# Shaping a nanobody against an archaeal AraC effector-binding domain

The surface in question is a patch of helices, with neighboring strands and loops, on an AraC effector-binding domain-containing protein from Thermoproteaceae. Aromatic, aliphatic and charged side chains all sit on it.

The target sequence, which may be one domain of the protein: MAKVEIKEVQEVRGFSVVKKVPNRAALTGDLKPNVILVFHGKEGNDMVVEIFTPDPNGDKTLPSATVAATKFSGSAEKVDNAYATLLFWALKEGKSLGTPSREIYTKVDRSQDPPEVEVEVQSPIQ

The starting binder, a 121-residue nanobody: EVQLVESGGGVVQPGRSLRLSCAASGFTLSDYAMHWVRQAPGKGLEWIGNIRDDGTTYYNPSLKSLVTISRDDSTNTLYLQMNSLRAEDTAIYYCARNEDRGFFPLSLEYWGKGTLVTVSS

Predicted complex (target, then binder):
Amino acid sequence: MAKVEIKEVQEVRGFSVVKKVPNRAALTGDLKPNVILVFHGKEGNDMVVEIFTPDPNGDKTLPSATVAATKFSGSAEKVDNAYATLLFWALKEGKSLGTPSREIYTKVDRSQDPPEVEVEVQSPIQ
Amino acid sequence: EVQLVESGGGVVQPGRSLRLSCAASGFTLSDYAMHWVRQAPGKGLEWIGNIRDDGTTYYNPSLKSLVTISRDDSTNTLYLQMNSLRAEDTAIYYCARNEDRGFFPLSLEYWGKGTLVTVSS
């Protein structure tokens, strides 16, 4: 059973680029260990996604936040299933979750296509 | 105005199948992620699954072999197919629309009034 935890996450410095993509599959090439995907919402039919690489010398900062977090392990194309886990938890707990969400990748195994990943998915608690 | 109306509930015998409908008005169904949620008597809400705007689906792992979510864009109608019904499937079944500020199923802003399914031997 996947668990949801409430946690305080710290500010992170790094470098980033912002992409507009039609779906999750378009992000597969951007996945690497320690990358953070930050989902800012929609613009038209596209996802606005910040691809953030932690680095103490970076010119960008992700702010601290209180989040609901859950870990996912599996195919990169199924990471959206972690958001269902967060929604189910939020419904049970009477909480509201917001944006931007963060996906913190700890493992990306490209011996499979799509890659197998280990990722923590975080959404701000409202 | 946004409205969601569920139908197709009723009393069914165990082992039977049932298809629920959710007629949507005031918006285009395929522009949103749509969800099915149920509530058994005396219990909390249980998420069944969703269908996203691109037609992909995800299901509660405990239910995924028993349910199928689909939609018909020409009639603006969402469906829930349930198979091999058991007494524990007795619940009020709701359809709900995802909040449009995000594209993940993080909060639901419009709900139907629900349709009751009673599975009784």
């Amino acid at each position: 059973m996947a668990k949801v935890e409430i946690k305080e996450v710290q500010e992170v410095r790094g470098f980033s680029v912002v992409k507009k993509v039609p779906n999750r599959a378009a992000l597969t090439g951007d996945l690497k260990p320690n990358v953070i995907l930050v989902f800012h919402g929609k613009e038209g039919n596209d996802m606005v996604v910040e691809i953030f690489t932690p680095d103490p010398n970076g010119d960008k900062t992700l702010p601290s936040a209180t989040v609901a977090a859950t870990k996912f392990s599996g195919s990169a194309e199924k990471v959206d299933n972690a958001y269902a886990t967060l929604l189910f938890w939020a419904l049970k707990e009477g909480k509201s979750l917001g944006t931007p969400s963060r996906e913190i990748y700890t493992k990306v195994d490209r011996s499979q296509d799509p890659p197998e990943v280990e990722v923590e998915v975080q959404s701000p608690i409202q | 105005e946004v409205q969601l109306v569920e139908s197709g509930g009723g009393v069914v015998q165990p082992g039977r199948s049932l298809r629920l409908s959710c007629a949507a008005s005031g918006f285009t169904l395929s522009d949103y992620a749509m969800h099915w949620v149920r509530q058994a008597p005396g219990k909390g809400l249980e998420w069944i699954g969703n269908i996203r705007d691109d037609g992909t689906t995800y299901y509660n792992p405990s239910l995924k072999s028993l349910v199928t979510i689909s939609r018909d864009d020409s009639t603006n109608t969402l469906y829930l197919q349930m198979n091999s019904l058991r007494a524990e499937d007795t619940a009020i079944y709701y359809c709900a629309r995802n909040e449009d500020r995000g594209f993940f199923p993080l909060s639901l802003e419009y709900w139907g009034k629900g349709t009751l399914v009673t599975v009784s031997s």

All structures and binding effects described here come from a prediction model, and none has been measured at the bench. Numbering runs sequentially along each chain and follows no antibody scheme. Each step applies one or more changes to the template, meaning the best design at that point. The first template is the starting nanobody, which the model cannot place reliably on the target.

## Step 1: P105W

After P105W, the predicted affinity for the target is about the same. The change replaces a rigid proline in the binder's CDR3 loop with a large aromatic side chain, offering more surface to bury and a freer backbone. Neither version docks convincingly, so the tryptophan alone is not enough to define an interface. The template stays as it is.

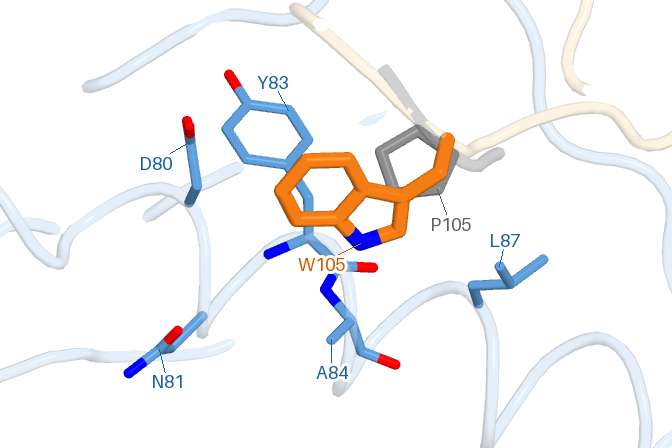
P105W, with the old side chain in gray, the new one in orange, and target residues D80, N81, Y83, A84 and L87 in blue. Each close-up shows one of several predicted models, with close polar atoms joined by dashes; the text counts only contacts that most of the models share.

## Step 2: R101G

With R101G, affinity for the target will probably decrease. CDR3 loses a long, positively charged side chain and gains the most flexible residue available. A looser loop may cost more to order on binding, but there is no dependable pose before or after to check that against. The change is dropped.

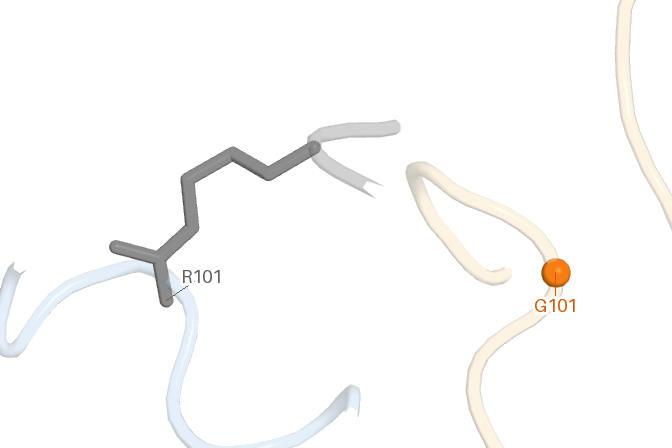
R101G, with the old binder laid onto the new pose and no target residue near enough to draw.

## Step 3: R52Q, R101G and L106T

Versus the template, the R52Q/R101G/L106T variant is probably the weaker binder. It removes positive charges from CDR2 and CDR3 and turns a CDR3 leucine into a smaller, more polar threonine. Its placement remains uncertain. Since R101G is unfavorable alone, this result says little about the other two changes.

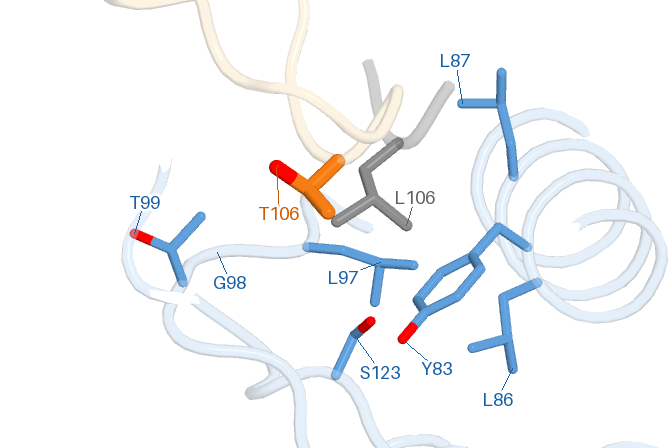
L106T among target residues Y83, L86, L87, L97, G98, T99 and S123.

## Step 4: Y58L, F103L and F104R

The binding outlook for Y58L with F103L and F104R is likely negative. The binder gives up an aromatic ring in CDR2 and two in CDR3, one of them for a charged arginine. Losing flat, nonpolar surface could matter, although no trustworthy contacts are available to show it. The starting sequence remains the template.

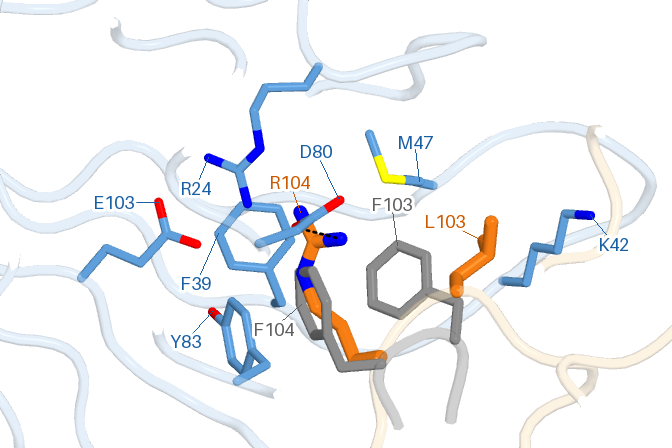
F104R and F103L with target residues R24, F39, K42, M47, D80, Y83 and E103.

## Step 5: Y58T, F104W and S107L

What is modeled here is Y58T with F104W and S107L, and it appears to impair binding. CDR2 loses its tyrosine at this position, while CDR3 becomes bulkier and greasier. The model still finds no settled orientation, so the extra hydrophobic bulk does not anchor this combination, and it is discarded.

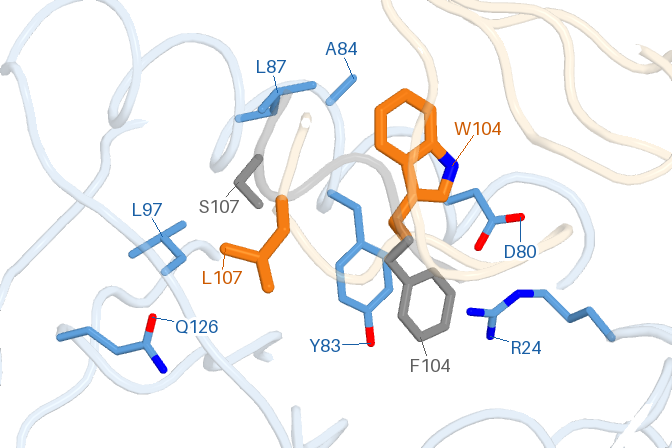
F104W and S107L with target residues including D80, Y83, A84, L87 and L97.

## Step 6: F103P and P105W

After F103P and P105W, the computed affinity is lower. In effect, the CDR3 proline moves two places earlier and an aromatic ring takes its old spot. P105W alone is roughly neutral, which points to F103P as the cost in this setting. With the docking still unresolved, contacts cannot explain why, and the template is unchanged.

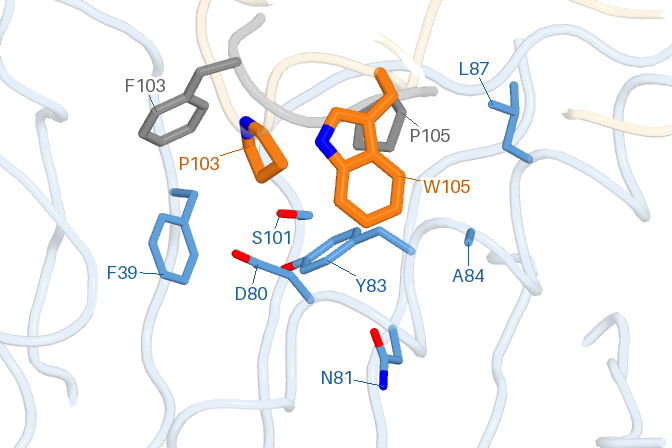
F103P and P105W with target residues including F39, D80, Y83, A84 and L87.

## Step 7: D31P, F104V and L108G

With D31P, F104V and L108G, affinity will probably fall. CDR1 trades an acid for a proline, and two hydrophobic CDR3 side chains are shortened or removed. That may leave less to bury or disturb the loops, but neither design gives a reliable complex to inspect. None of these changes is kept.

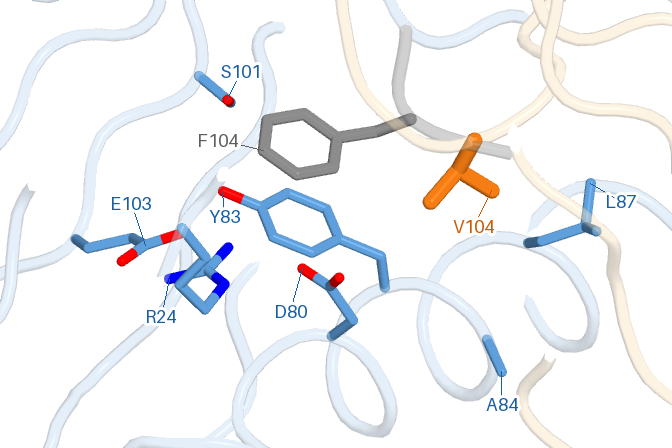
F104V with target residues including R24, D80, Y83, A84 and L87.

## Step 8: F103P, P105W and L106T

Versus the template, the F103P/P105W/L106T variant is probably the stronger binder. The model now settles on a pose where it previously had none. Binder P103 rests against target F39, on a strand, and binder W105 lies across the helical target residues D80, Y83 and A84. Binder T106 just grazes target L87, L97, G98 and S123.

The chemistry is sensible: proline rings sit well against aromatics, and a small alanine leaves room on a helix for a broad indole. The only difference from step 6 is L106T, so threonine makes the difference in this background, perhaps because its shorter side chain lets the loop seat. It does not rescue step 3, which suggests that its value depends on the surrounding sequence. All three changes enter the template.

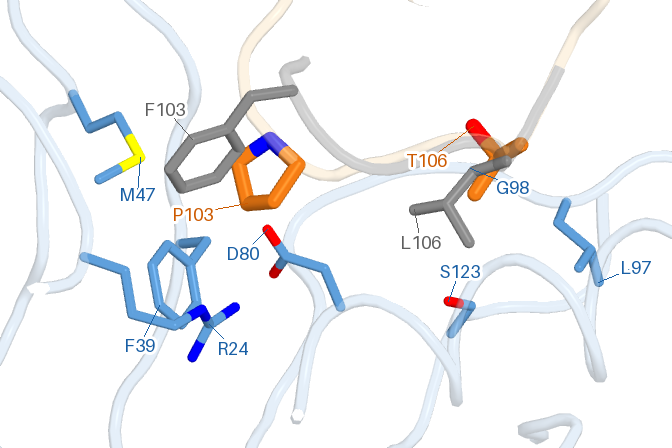
F103P and L106T, with the old binder laid onto the new pose, near target residues including F39, M47, L97, G98 and S123.

## Step 9: T56S

The binding outlook for T56S is likely positive. This CDR2 change removes a methyl group and keeps the hydroxyl. Neither residue holds a consistent contact with the target, so contacts do not explain the gain. Serine may simply suit the local backbone better. T56S is carried forward.

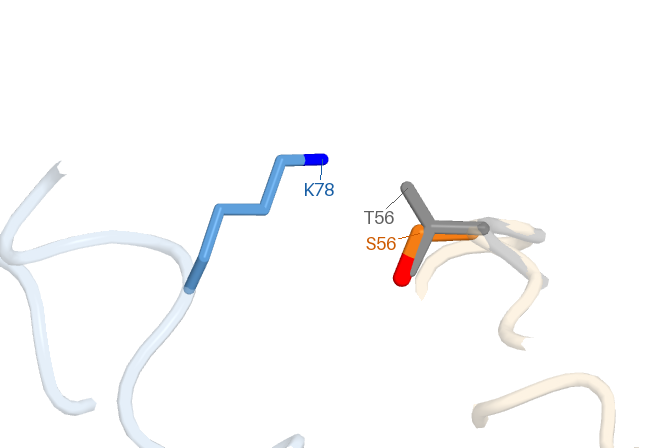
T56S with target residue K78.

## Step 10: R52Q, G102A and P103V

Modeled together, R52Q, G102A and P103V appear to weaken binding. In the template, R52 of the binder's CDR2 hydrogen bonds to target N81, whereas the shorter glutamine finds no lasting partner. Binder position 102 only brushes target K42, as either glycine or alanine. Binder P103 leans on target M47 in this template, and valine extends that to target F39 and G41.

Elsewhere, binder W47 gains packing against target L87, binder F104 meets target D80, and binder R101 forms a backbone-to-backbone hydrogen bond with target K42. Binder Y58, however, leaves target A84. The lost CDR2 contacts or the lost proline rigidity may outweigh all those additions. The template stays.

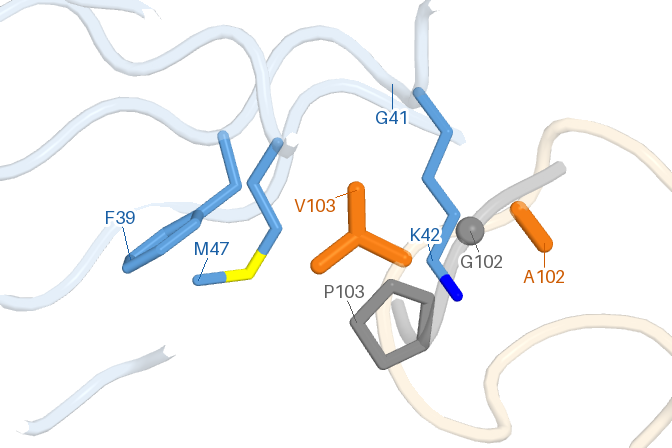
P103V and G102A, with the old binder laid onto the new pose, beside target F39, G41, K42 and M47.

## Step 11: N50E, G102K and F104L

After N50E, G102K and F104L, the expected affinity is far lower. In the template, binder N50 in CDR2 skims target A84, binder G102 skims target K42, and binder F104 nestles against target F39 and M47. The variant has no dependable pose and is discarded.

Each change is a plausible culprit. Glutamate brings a charge close to a nonpolar spot, lysine approaches another lysine, and leucine lacks the ring that suits phenylalanine and methionine neighbors.

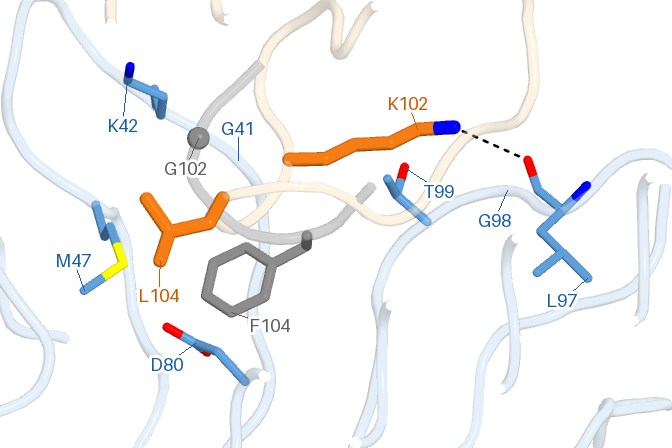
F104L and G102K with target residues including G41, K42, M47, L97 and T99.

## Step 12: N98S and D100P

With N98S and D100P, affinity will probably increase by a large margin. Binder N98 has only a glancing contact with target L87, which serine gives up, and binder position 100 makes no steady contact before or after.

The new contacts appear away from these two CDR3 positions. Binder R52 exchanges its hydrogen bond to target N81 for a salt bridge with target D80. Binder E99 settles against target K42, and framework residue V37 reaches target L91. A reasonable inference is that the pair reshapes or stiffens CDR3 so that the whole nanobody seats better, though neither change can be credited separately. Both join the template.

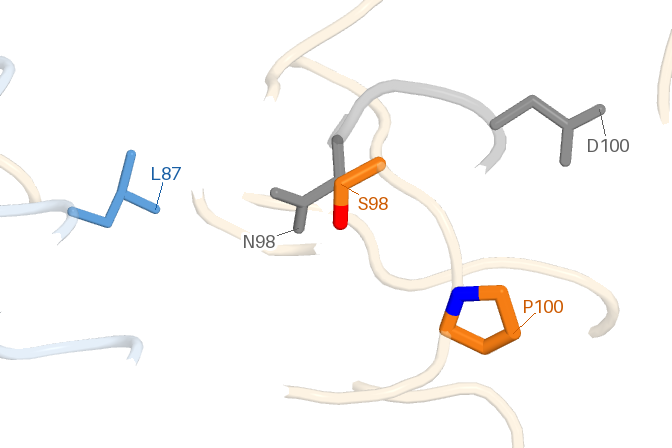
N98S and D100P with target residue L87.

## Step 13: E99Y, R101M and P103F

Versus the template, the E99Y/R101M/P103F variant is probably a far weaker binder. It alters three working CDR3 residues. Binder E99 lies against target K42 and forms a salt bridge with it. Binder R101 hydrogen bonds to the backbone of target P22 while resting on target M47, and binder P103 fits against target F39 and Y83.

Tyrosine cannot supply the negative charge, methionine's side chain cannot donate the hydrogen bond, and phenylalanine adds bulk while releasing the backbone. Any of these could explain why the model no longer places the binder with confidence. The changes are dropped.

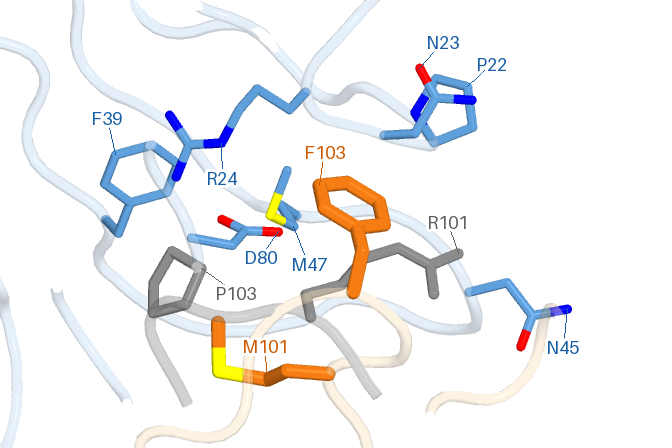
P103F and R101M, with the variant laid onto the earlier pose, near target residues including P22, R24, F39 and M47.

## Step 14: Y58Q, E99H and P103L

The binding outlook for Y58Q with E99H and P103L is likely very negative. Glutamine removes the ring that binder Y58 lays over target N81 and A84. Histidine, mostly uncharged, is a poor substitute for glutamate opposite target K42. Leucine remains nonpolar but lacks the compact shape of the proline beside target F39 and Y83. The defined pose disappears, possibly through a mix of these effects, and the template is retained.

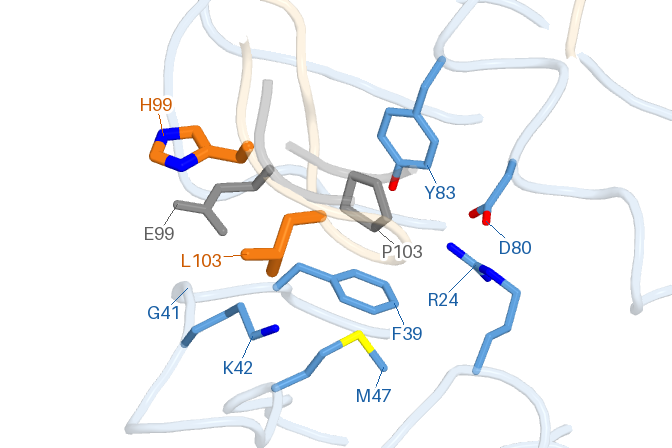
P103L and E99H with target residues including F39, K42, M47 and Y83.

## Step 15: Y58N, P103D and L108F

What is modeled here is Y58N with P103D and L108F, and it appears to impair binding severely. Asparagine offers much less surface than tyrosine to target N81 and A84. Aspartate puts a charge where proline meets the rings of target F39 and Y83, and phenylalanine may crowd the spot where binder L108 meets target L87. No reliable pose survives to help divide the blame, and nothing is carried forward.

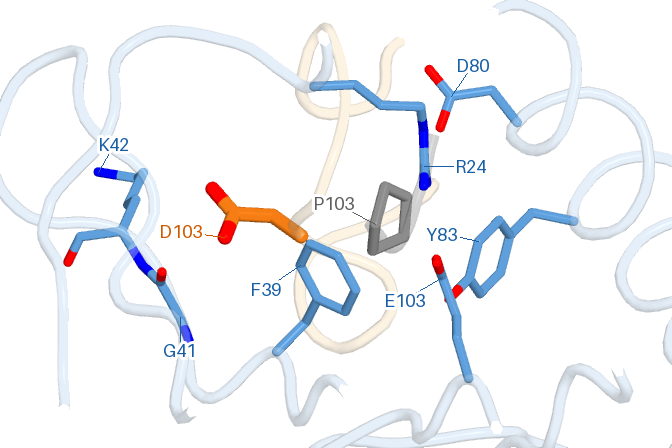
P103D, with the variant laid onto the earlier pose, near target residues including F39, D80, Y83 and E103.

## The resulting design

The best design overall comes from step 12 and carries T56S, N98S, D100P, F103P, P105W and L106T. It is predicted to bind far better than the start, with a confidently modeled interface.

Its sequence: EVQLVESGGGVVQPGRSLRLSCAASGFTLSDYAMHWVRQAPGKGLEWIGNIRDDGSTYYNPSLKSLVTISRDDSTNTLYLQMNSLRAEDTAIYYCARSEPRGPFWTSLEYWGKGTLVTVSS

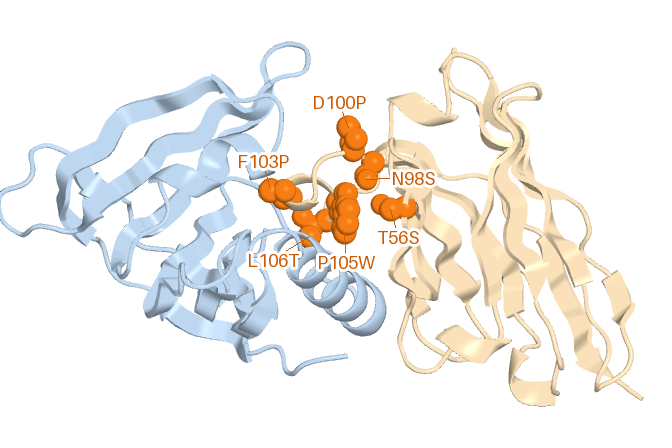
The whole final complex, with the target in pale blue, the binder in pale orange and the side chains that differ from the start as orange spheres.

## What this target wants from a binder

The predictions favor broad, mostly nonpolar coverage of the target's helical face. Binder W105 covers target D80, Y83 and A84, binder Y58 adds a ring over target N81 and A84, and binder L108 meets target L87. The framework contributes too: its W47 spans target M1, A84, L87, F88 and L91, while its V37, L45 and W111 gather around target L91. Binder L45 also makes a backbone hydrogen bond with target K92.

In CDR3, the favored arrangement has a compact proline at 103 against target F39 and Y83, phenylalanine at 104 against target G41, M47 and T99, and a small threonine at 106 against target L87 and L97. Matched polar groups complete the interface: binder R52 with target D80, binder E99 with target K42, and binder R101 with the backbone of target P22. Binder S56 and the S98/P100 pair are also favored, presumably through loop shape, since they make no steady target contact.

The predictions argue against stripping those charged partners, replacing the rings at binder 58 and 104, or swapping the seated P103 for something larger or charged. Most of that evidence comes from grouped changes, so it is firmer for the combinations than for any single position.